User: The target is a type VII secretion system-associated protein from Nocardia.

Target sequence: MTEQSNGNDAEWLFLIDPGWQPADEDDRPPAHAVLGGWFVDTHGTAGEFQPNPDYHPADEGPFIDPIDATLRLVLEKRAEPGQLLATLRGAVVGVAVDENGNPVVAASPDQIPCVLVTSAPEHRRHAQVEGWTEVSMAELAAALPEEGIDVLINPGAPASMRLLAGAVKAAVAVAT

Starting binder: SNSGDYTEFIDVIIYPDEEDGEIRWGLIVYERDEDGNVVSKKFLREDDPLFEEKMRKLLRLMQ

Here is the predicted structure of the unmutated complex.
């Protein structure tokens, strides 16, 4: 669970494993349930995500990457949408490629061409593609046309999302 | 994916709002018939009255 001060104070905002739920309002997550965090300045602007080296899922549980975790928390109203964009901004993702190394383009159910992207290697098992290449979100944004091709993140996974090209480009842009 | 009565699919979409250029999120809800044809598509902005209902369904499917 993430929480931010309502004042002008700078503070850390922690990304909690969505699978951990507080038993009451005073519970704090154990260190191994914290994926990492962002430093939020006095203007409310979050810096780049800082991983917590002590994070691990319990026992044989699946690893949860920061993009997947942030999306789940946003959907549960436990994190703000701006944090998802901040997480995307610094991400290196897998792009599905064909046998020639060209990005695979697949149609969404509403017939929009999409580049297939995974936020972590664990999500690749949900797509049947020839291969994957890792790119930064900045490289992906630069390669996309201004419109007409969307990005589908974690296709086939429970927490998938679609980003229009303009949203991808905005996520990597420095806002003023 | 084939759960529920109409094989309803819900996607999260992140998009630039046409009116102000702000980056927003919403939901796309598809329904497919028994043959796999998409028979309805509805885009729900965050302020749509159906948004909360469909978001809860999506969260259940993620469990």
């Amino acid at each position: 669970m993430t929480e931010q001060s309502n004042g002008n104070d700078a503070e850390w905002l922690f990304l909690i494993d969505p699978g951990w739920q507080p038993a009451d309002e005073d519970d704090r997550p154990p260190a191994h349930a914290v994926l990492g965090g962002w430093f939020v300045d006095t203007h409310g602007t979050a810096g780049e995500f800082q991983p917590n080296p002590d994070y691990h899922p319990a026992d044989e549980g699946p690893f949860i990457d920061p993009i997947d975790a942030t999306l789940r928390l946003v959907l549960e109203k436990r994190a703000e949408p701006g944090q998802l964009l901040a997480t995307l901004r610094g991400a290196v993702v897998g792009v599905a490629v064909d046998e020639n190394g060209n990005p695979v383009v697949a149609a969404s159910p509403d017939q929009i061409p999409c580049v297939l992207v995974t936020s972590a290697p664990e999500h690749r098992r949900h797509a049947q593609v020839e291969g994957w290449t890792e790119v930064s979100m900045a490289e992906l944004a630069a390669a996309l046309p201004e419109e007409g091709i969307d990005v589908l993140i974690n296709p086939g996974a429970p927490a998938s999302m679609r980003l229009l090209a303009g949203a991808v480009k905005a996520a990597v842009a420095v806002a003023t | 994916s084939n759960s529920g009565d109409y094989t309803e699919f819900i996607d999260v979409i992140i998009y630039p709002d046409e009116e102000d250029g702000e980056i927003r999120w919403g939901l796309i809800v598809y329904e497919r018939d028994e043959d796999g044809n998409v028979v309805s598509k509805k885009f729900l902005r965050e302020d749509d009255p159906l948004f909360e209902e469909k978001m809860r369904k999506l969260l259940r499917l993620m469990q």

All structures and binding effects here are computed predictions, not experimental measurements.

What does p.Leu58Trp do in the binder's helix?

Reply: Predicted binding is weaker. Both side chains rest against target Leu75, but with tryptophan, binder Met62 loses its contact with that leucine, and contacts around target Pro109 and Asp110 rearrange. The bulky ring may disturb its neighbors. The starting binder remains the reference, the best design so far, on which the next is built.

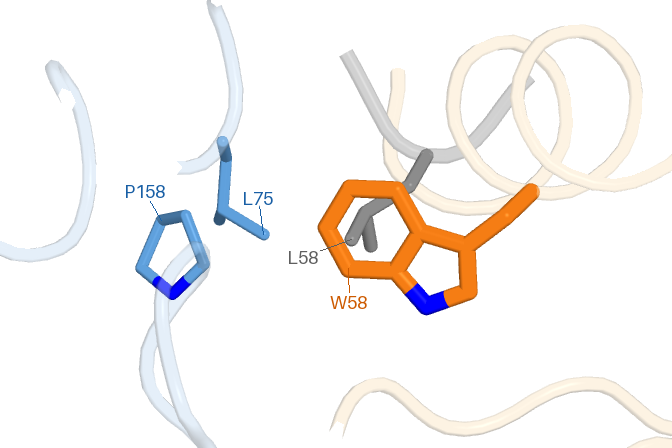
The p.Leu58Trp site near target Leu75 and Pro158, with the old side chain gray, the new one orange and target residues blue. The close-ups each come from a single predicted structure, whose polar contacts are dashed; a bond that most other predictions lack is treated as absent in the text.

User: What about p.Ile14Lys in the first strand?

Reply: Predicted binding is far weaker. Ile14 sits against target Leu84, Leu163 and Ala167, while its backbone hydrogen-bonds to target Arg162 and Leu164. The lysine design has no reliable placement, plausibly because burying a charge in this nonpolar patch is costly.

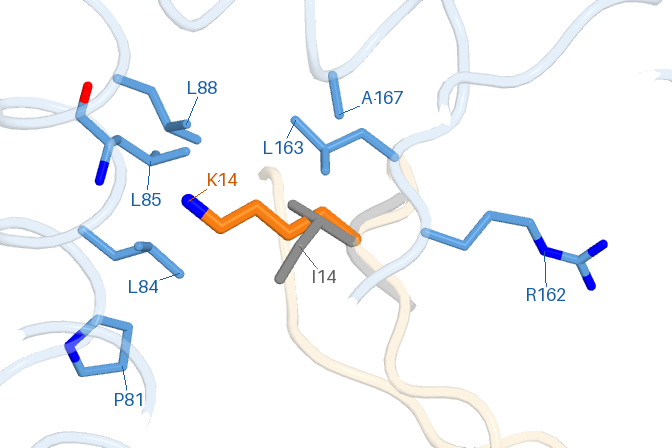
Mutation p.Ile14Lys overlaid on the reference pose, near target Leu84, Leu163 and Ala167.

User: And p.Tyr15Glu next door?

Reply: It is computed to be unfavorable. Like tyrosine, glutamate touches target Leu164. Binder Asp11 gains a hydrogen bond to target Ser160, but binder Val12 and Ile23 lose some nonpolar contacts. An aromatic ring probably covers the leucine better than a carboxylate does.

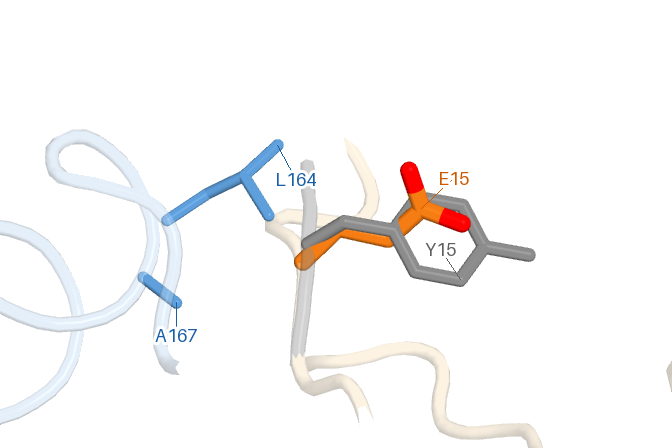
Mutation p.Tyr15Glu beside target Leu164 and Ala167.

User: How does p.Ile23Tyr fare in the second strand?

Reply: Predicted binding is greatly reduced. Ile23 nestles against target Leu85, Ala167 and Ala170, all in helices. With tyrosine, the binder's position becomes uncertain; the ring may be too large for this spot.

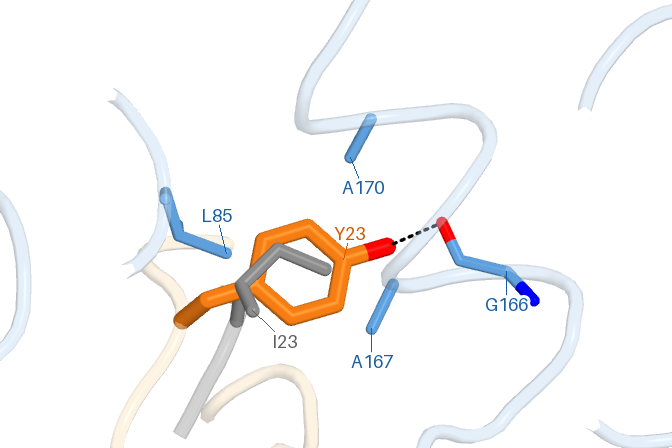
Mutation p.Ile23Tyr near target Leu85, Ala167 and Ala170.

User: What happens with p.Val12Tyr + p.Tyr30Leu?

Reply: The pair is computed to be highly unfavorable. In the reference, first-strand Val12 meets target Leu71, Leu75 and Met161, while second-strand Tyr30 touches target Pro109 and hydrogen-bonds to Asp110. No dependable complex emerges for this design. Crowding at position 12 or loss of the hydroxyl at 30 could contribute, but their effects cannot be separated.

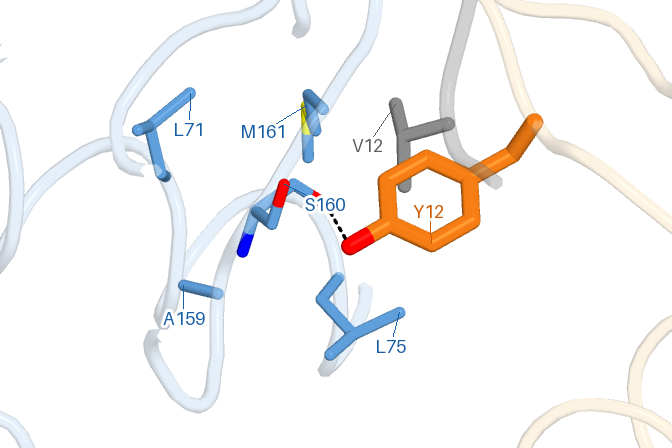
Mutation p.Val12Tyr among target Leu71, Leu75 and Met161.

User: How does p.Tyr15Asp compare with the reference?

Reply: Predicted binding is much weaker. The new contacts cannot be modelled reliably, but aspartate has even less nonpolar surface than glutamate to replace tyrosine against target Leu164, which may explain the larger loss.

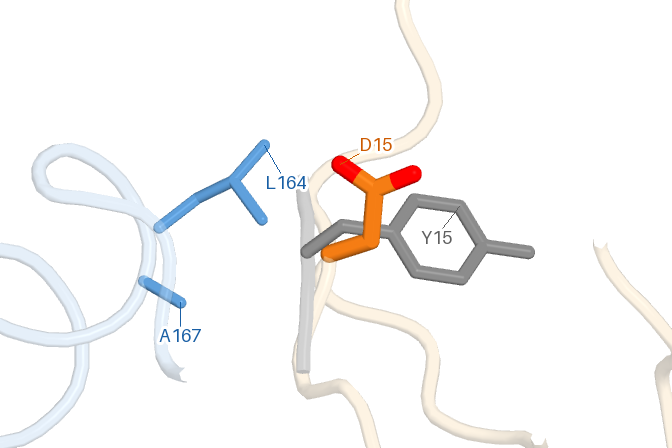
Mutation p.Tyr15Asp beside target Leu164 and Ala167.

User: What about p.Ile13Val + p.Tyr30Arg?

Reply: Predicted binding is sharply reduced, and the binder finds no settled position. Valine shortens a first-strand side chain that lies on target Arg162 and Leu164, while arginine replaces the ring against target Pro109 and Asp110. Either mutation could be responsible, even though arginine can in principle pair with aspartate.

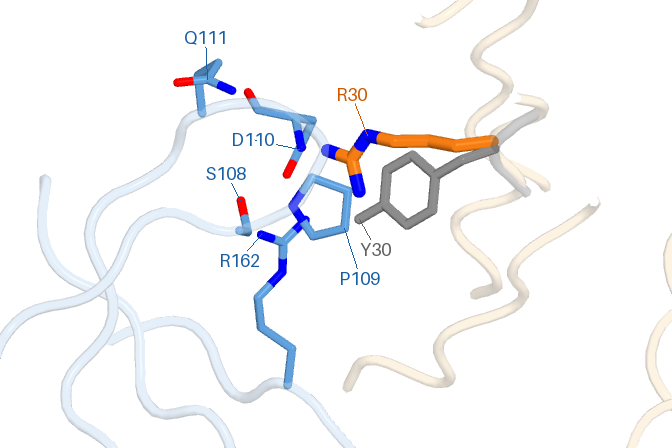
Mutation p.Tyr30Arg overlaid on the reference pose, near target Pro109, Asp110 and Arg162.

User: Back in the helix, what does p.Met55Leu do?

Reply: Predicted binding is stronger, and this design becomes the reference. Methionine touches target Leu75 and Lys77, whereas leucine keeps only Leu75, and binder Met62 loses target Arg72. These contacts do not explain the gain; perhaps the less flexible leucine is easier to hold in place.

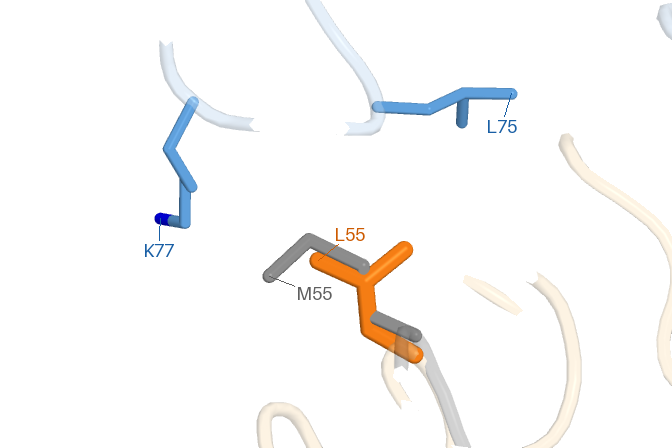
Mutation p.Met55Leu next to target Leu75 and Lys77.

User: And p.Ile23Trp on that background?

Reply: It is computed to be very unfavorable. Tryptophan retains isoleucine's contacts with target Leu85, Ala167 and Ala170, but binder Ile14 loses its backbone hydrogen bond to target Leu164, and binder Pro16 leaves target Gly166. As with tyrosine, bulk is the likely problem, here apparently prying at the paired strands.

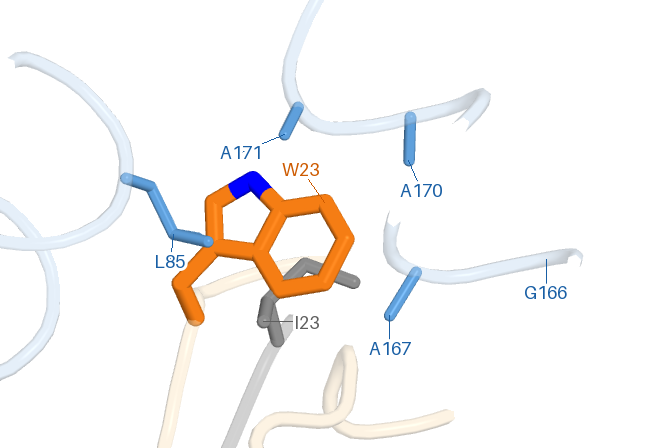
Mutation p.Ile23Trp near target Leu85, Gly166, Ala167 and Ala170.

User: What is the effect of p.Asp47Ser?

Reply: Predicted binding is essentially unchanged. Neither residue makes lasting contact with the target from this binder loop, and the reference keeps Asp47.

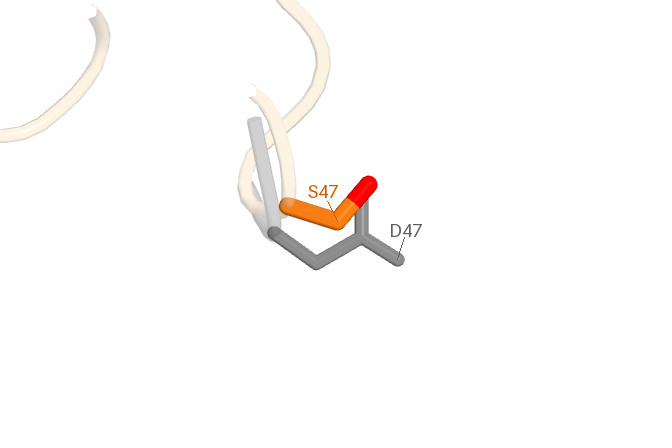
Mutation p.Asp47Ser, with no target residue close enough to be drawn.

User: How about p.Trp25Val + p.Glu52Asp?

Reply: Predicted binding is improved, so both mutations join the reference. Trp25 in the second strand lies against target Val74, Leu75 and Pro81, which valine only grazes. In the helix, Asp52 preserves the salt bridge that glutamate makes with target Lys77. Removing the large ring might let the binder settle more comfortably, but the contacts show no clear cause, and neither mutation is tested alone.

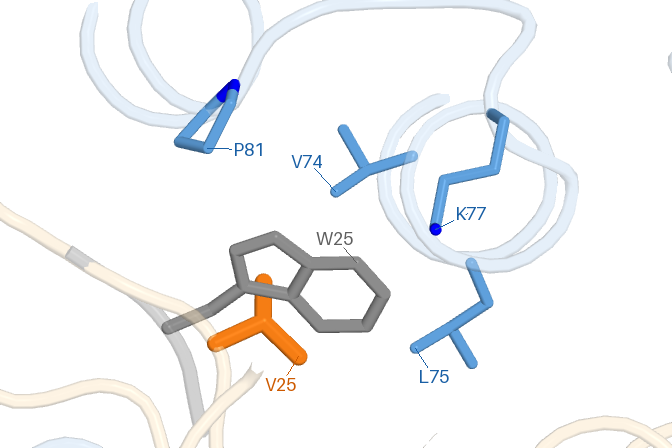
Mutation p.Trp25Val facing target Val74, Leu75 and Pro81.

User: What does p.Ile28Leu do in the second strand?

Reply: It is computed to be favorable and is carried forward. Isoleucine only brushes target Asp110 and Arg162, whereas leucine sits against the target loop at Pro109 and Asp110. Binder Val38 also gains contact with that proline. Moving the side chain's branch farther from the backbone seems to suit this loop.

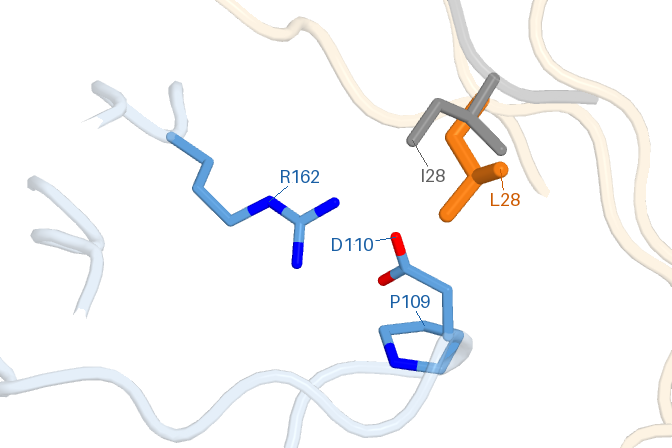
Mutation p.Ile28Leu beside target Pro109, Asp110 and Arg162.

User: And p.Val12Gln?

Reply: Predicted binding is reduced. Glutamine keeps valine's contacts with target Leu75 and Met161, reaches Leu71, and hydrogen-bonds to the backbone of target Ser160. Burying a polar amide among nonpolar residues may cost more than that bond returns.

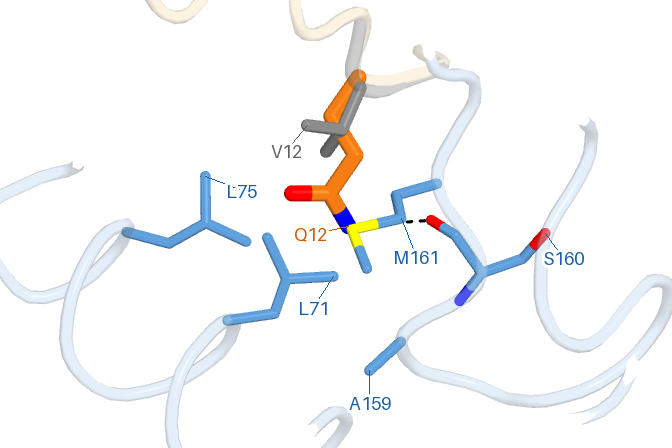
Mutation p.Val12Gln among target Leu71, Leu75, Ser160 and Met161.

User: What about p.Val12Met?

Reply: Predicted binding is weaker than with valine. Methionine adds target Leu71 while keeping Leu75, Met161 and the backbone bond to Arg162, so lost contacts are not the explanation. Since methionine is nonpolar, size or shape probably matters too: valine is compact and well suited to a strand.

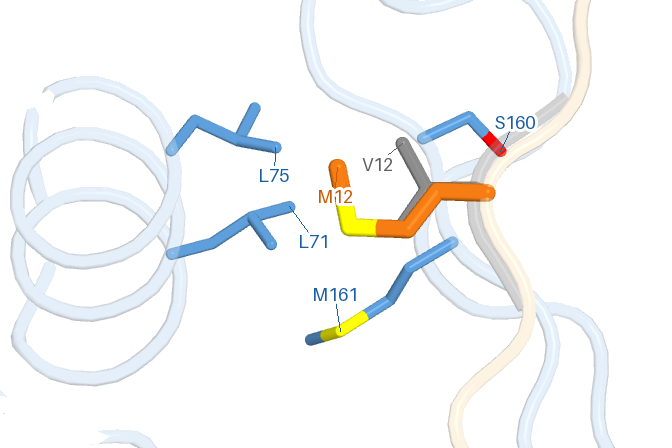
Mutation p.Val12Met among target Leu71, Leu75 and Met161.

User: How does p.Ile13Leu + p.Leu28Pro fare?

Reply: This design is computed to be strongly unfavorable. Leu13 touches target Leu164 as well as Arg162, but Pro28 gives up leucine's hold on target Pro109 and Asp110. Binder Val12, Pro16 and Ile23 also lose contacts, despite some gains elsewhere. This design alone cannot show which mutation is responsible.

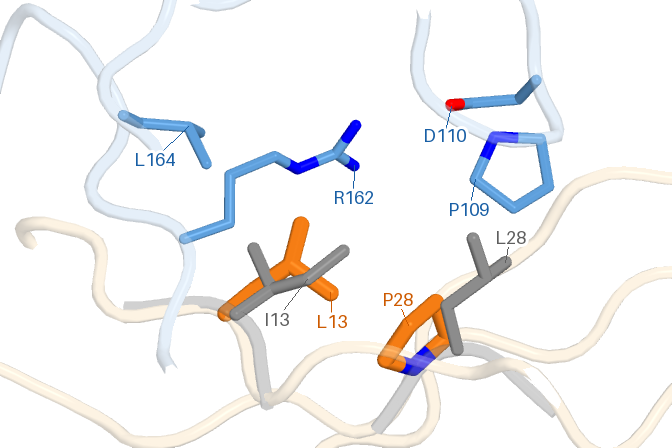
Mutations p.Ile13Leu + p.Leu28Pro near target Pro109, Asp110, Arg162 and Leu164.

User: What happens with p.Ile14Arg?

Reply: Predicted binding is far weaker, with no trustworthy bound arrangement. Like lysine, arginine would bring a long, charged side chain to where isoleucine meets target Leu84 and Leu163, a probable mismatch.

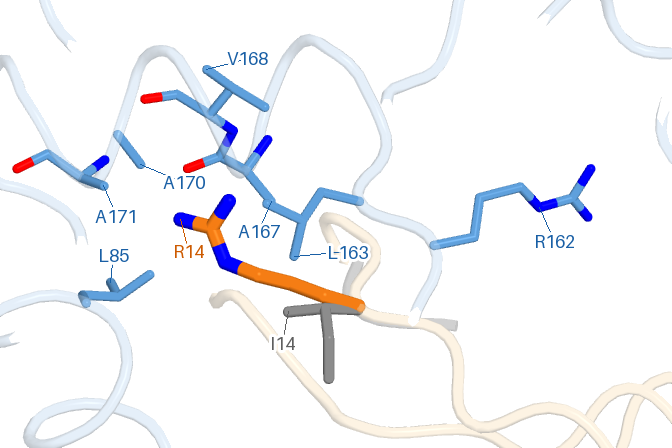
Mutation p.Ile14Arg overlaid on the reference pose, near target Leu85, Leu163 and Ala167.

User: And p.Leu28Pro by itself?

Reply: Predicted binding is greatly reduced. Position 28 again lets go of target Pro109 and Asp110, and the binder shifts, with Pro16 leaving target Leu164 and Ile23 leaving target Ala170. Proline lacks a backbone amide hydrogen and likely distorts the strand. It is enough to cause a large loss without p.Ile13Leu.

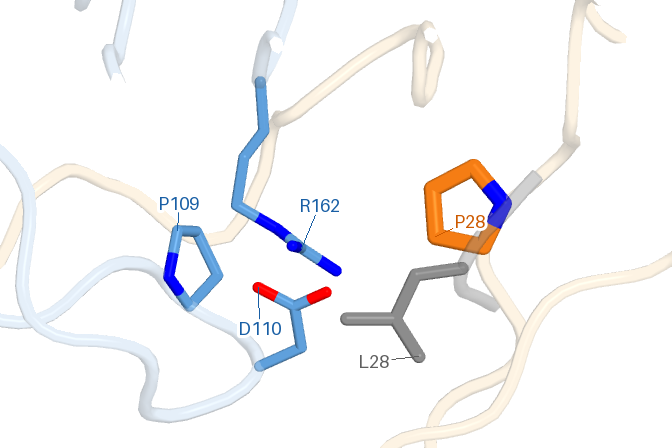
Mutation p.Leu28Pro beside target Pro109, Asp110 and Arg162.

User: Which design is best overall?

Reply: It carries p.Trp25Val + p.Ile28Leu + p.Glu52Asp + p.Met55Leu. Its predicted binding is far stronger than the starting binder's, and its interface is modelled with confidence.

Final binder: SNSGDYTEFIDVIIYPDEEDGEIRVGLLVYERDEDGNVVSKKFLREDDPLFDEKLRKLLRLMQ

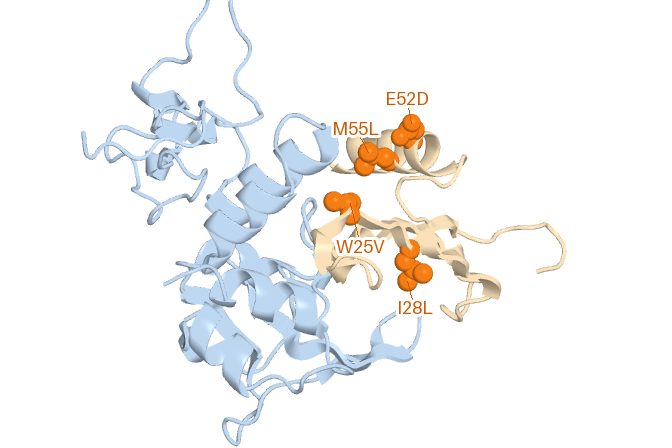
The final complex, with the target pale blue, the binder pale orange and side chains that differ from the start as orange spheres.

User: What does this target want from a binder?

Reply: The predictions favor a binder strand that pairs with the backbone of target Arg162 and Leu164, surrounded by closely fitting nonpolar side chains. Compact Val12 faces target Leu75 and Met161, Ile14 meets target Leu84 and Leu163, and Tyr15 and Pro16 cover target Leu164. Medium-sized Ile23 fits against target Leu85, Ala167 and Ala170.

From the binder's helix, Leu55, Leu59 and Met62 gather around target Leu75. Binder Leu28, Tyr30, Val38 and Lys41 hold the target loop at Pro109 and Asp110. Binder Val25 and Asp52 are favored as a pair.

The predictions disfavor positive charge at binder position 14, acidic residues at 15, longer side chains at 12, large rings at 23 or 58, and proline at 28. Fit appears to matter more than simply adding contacts.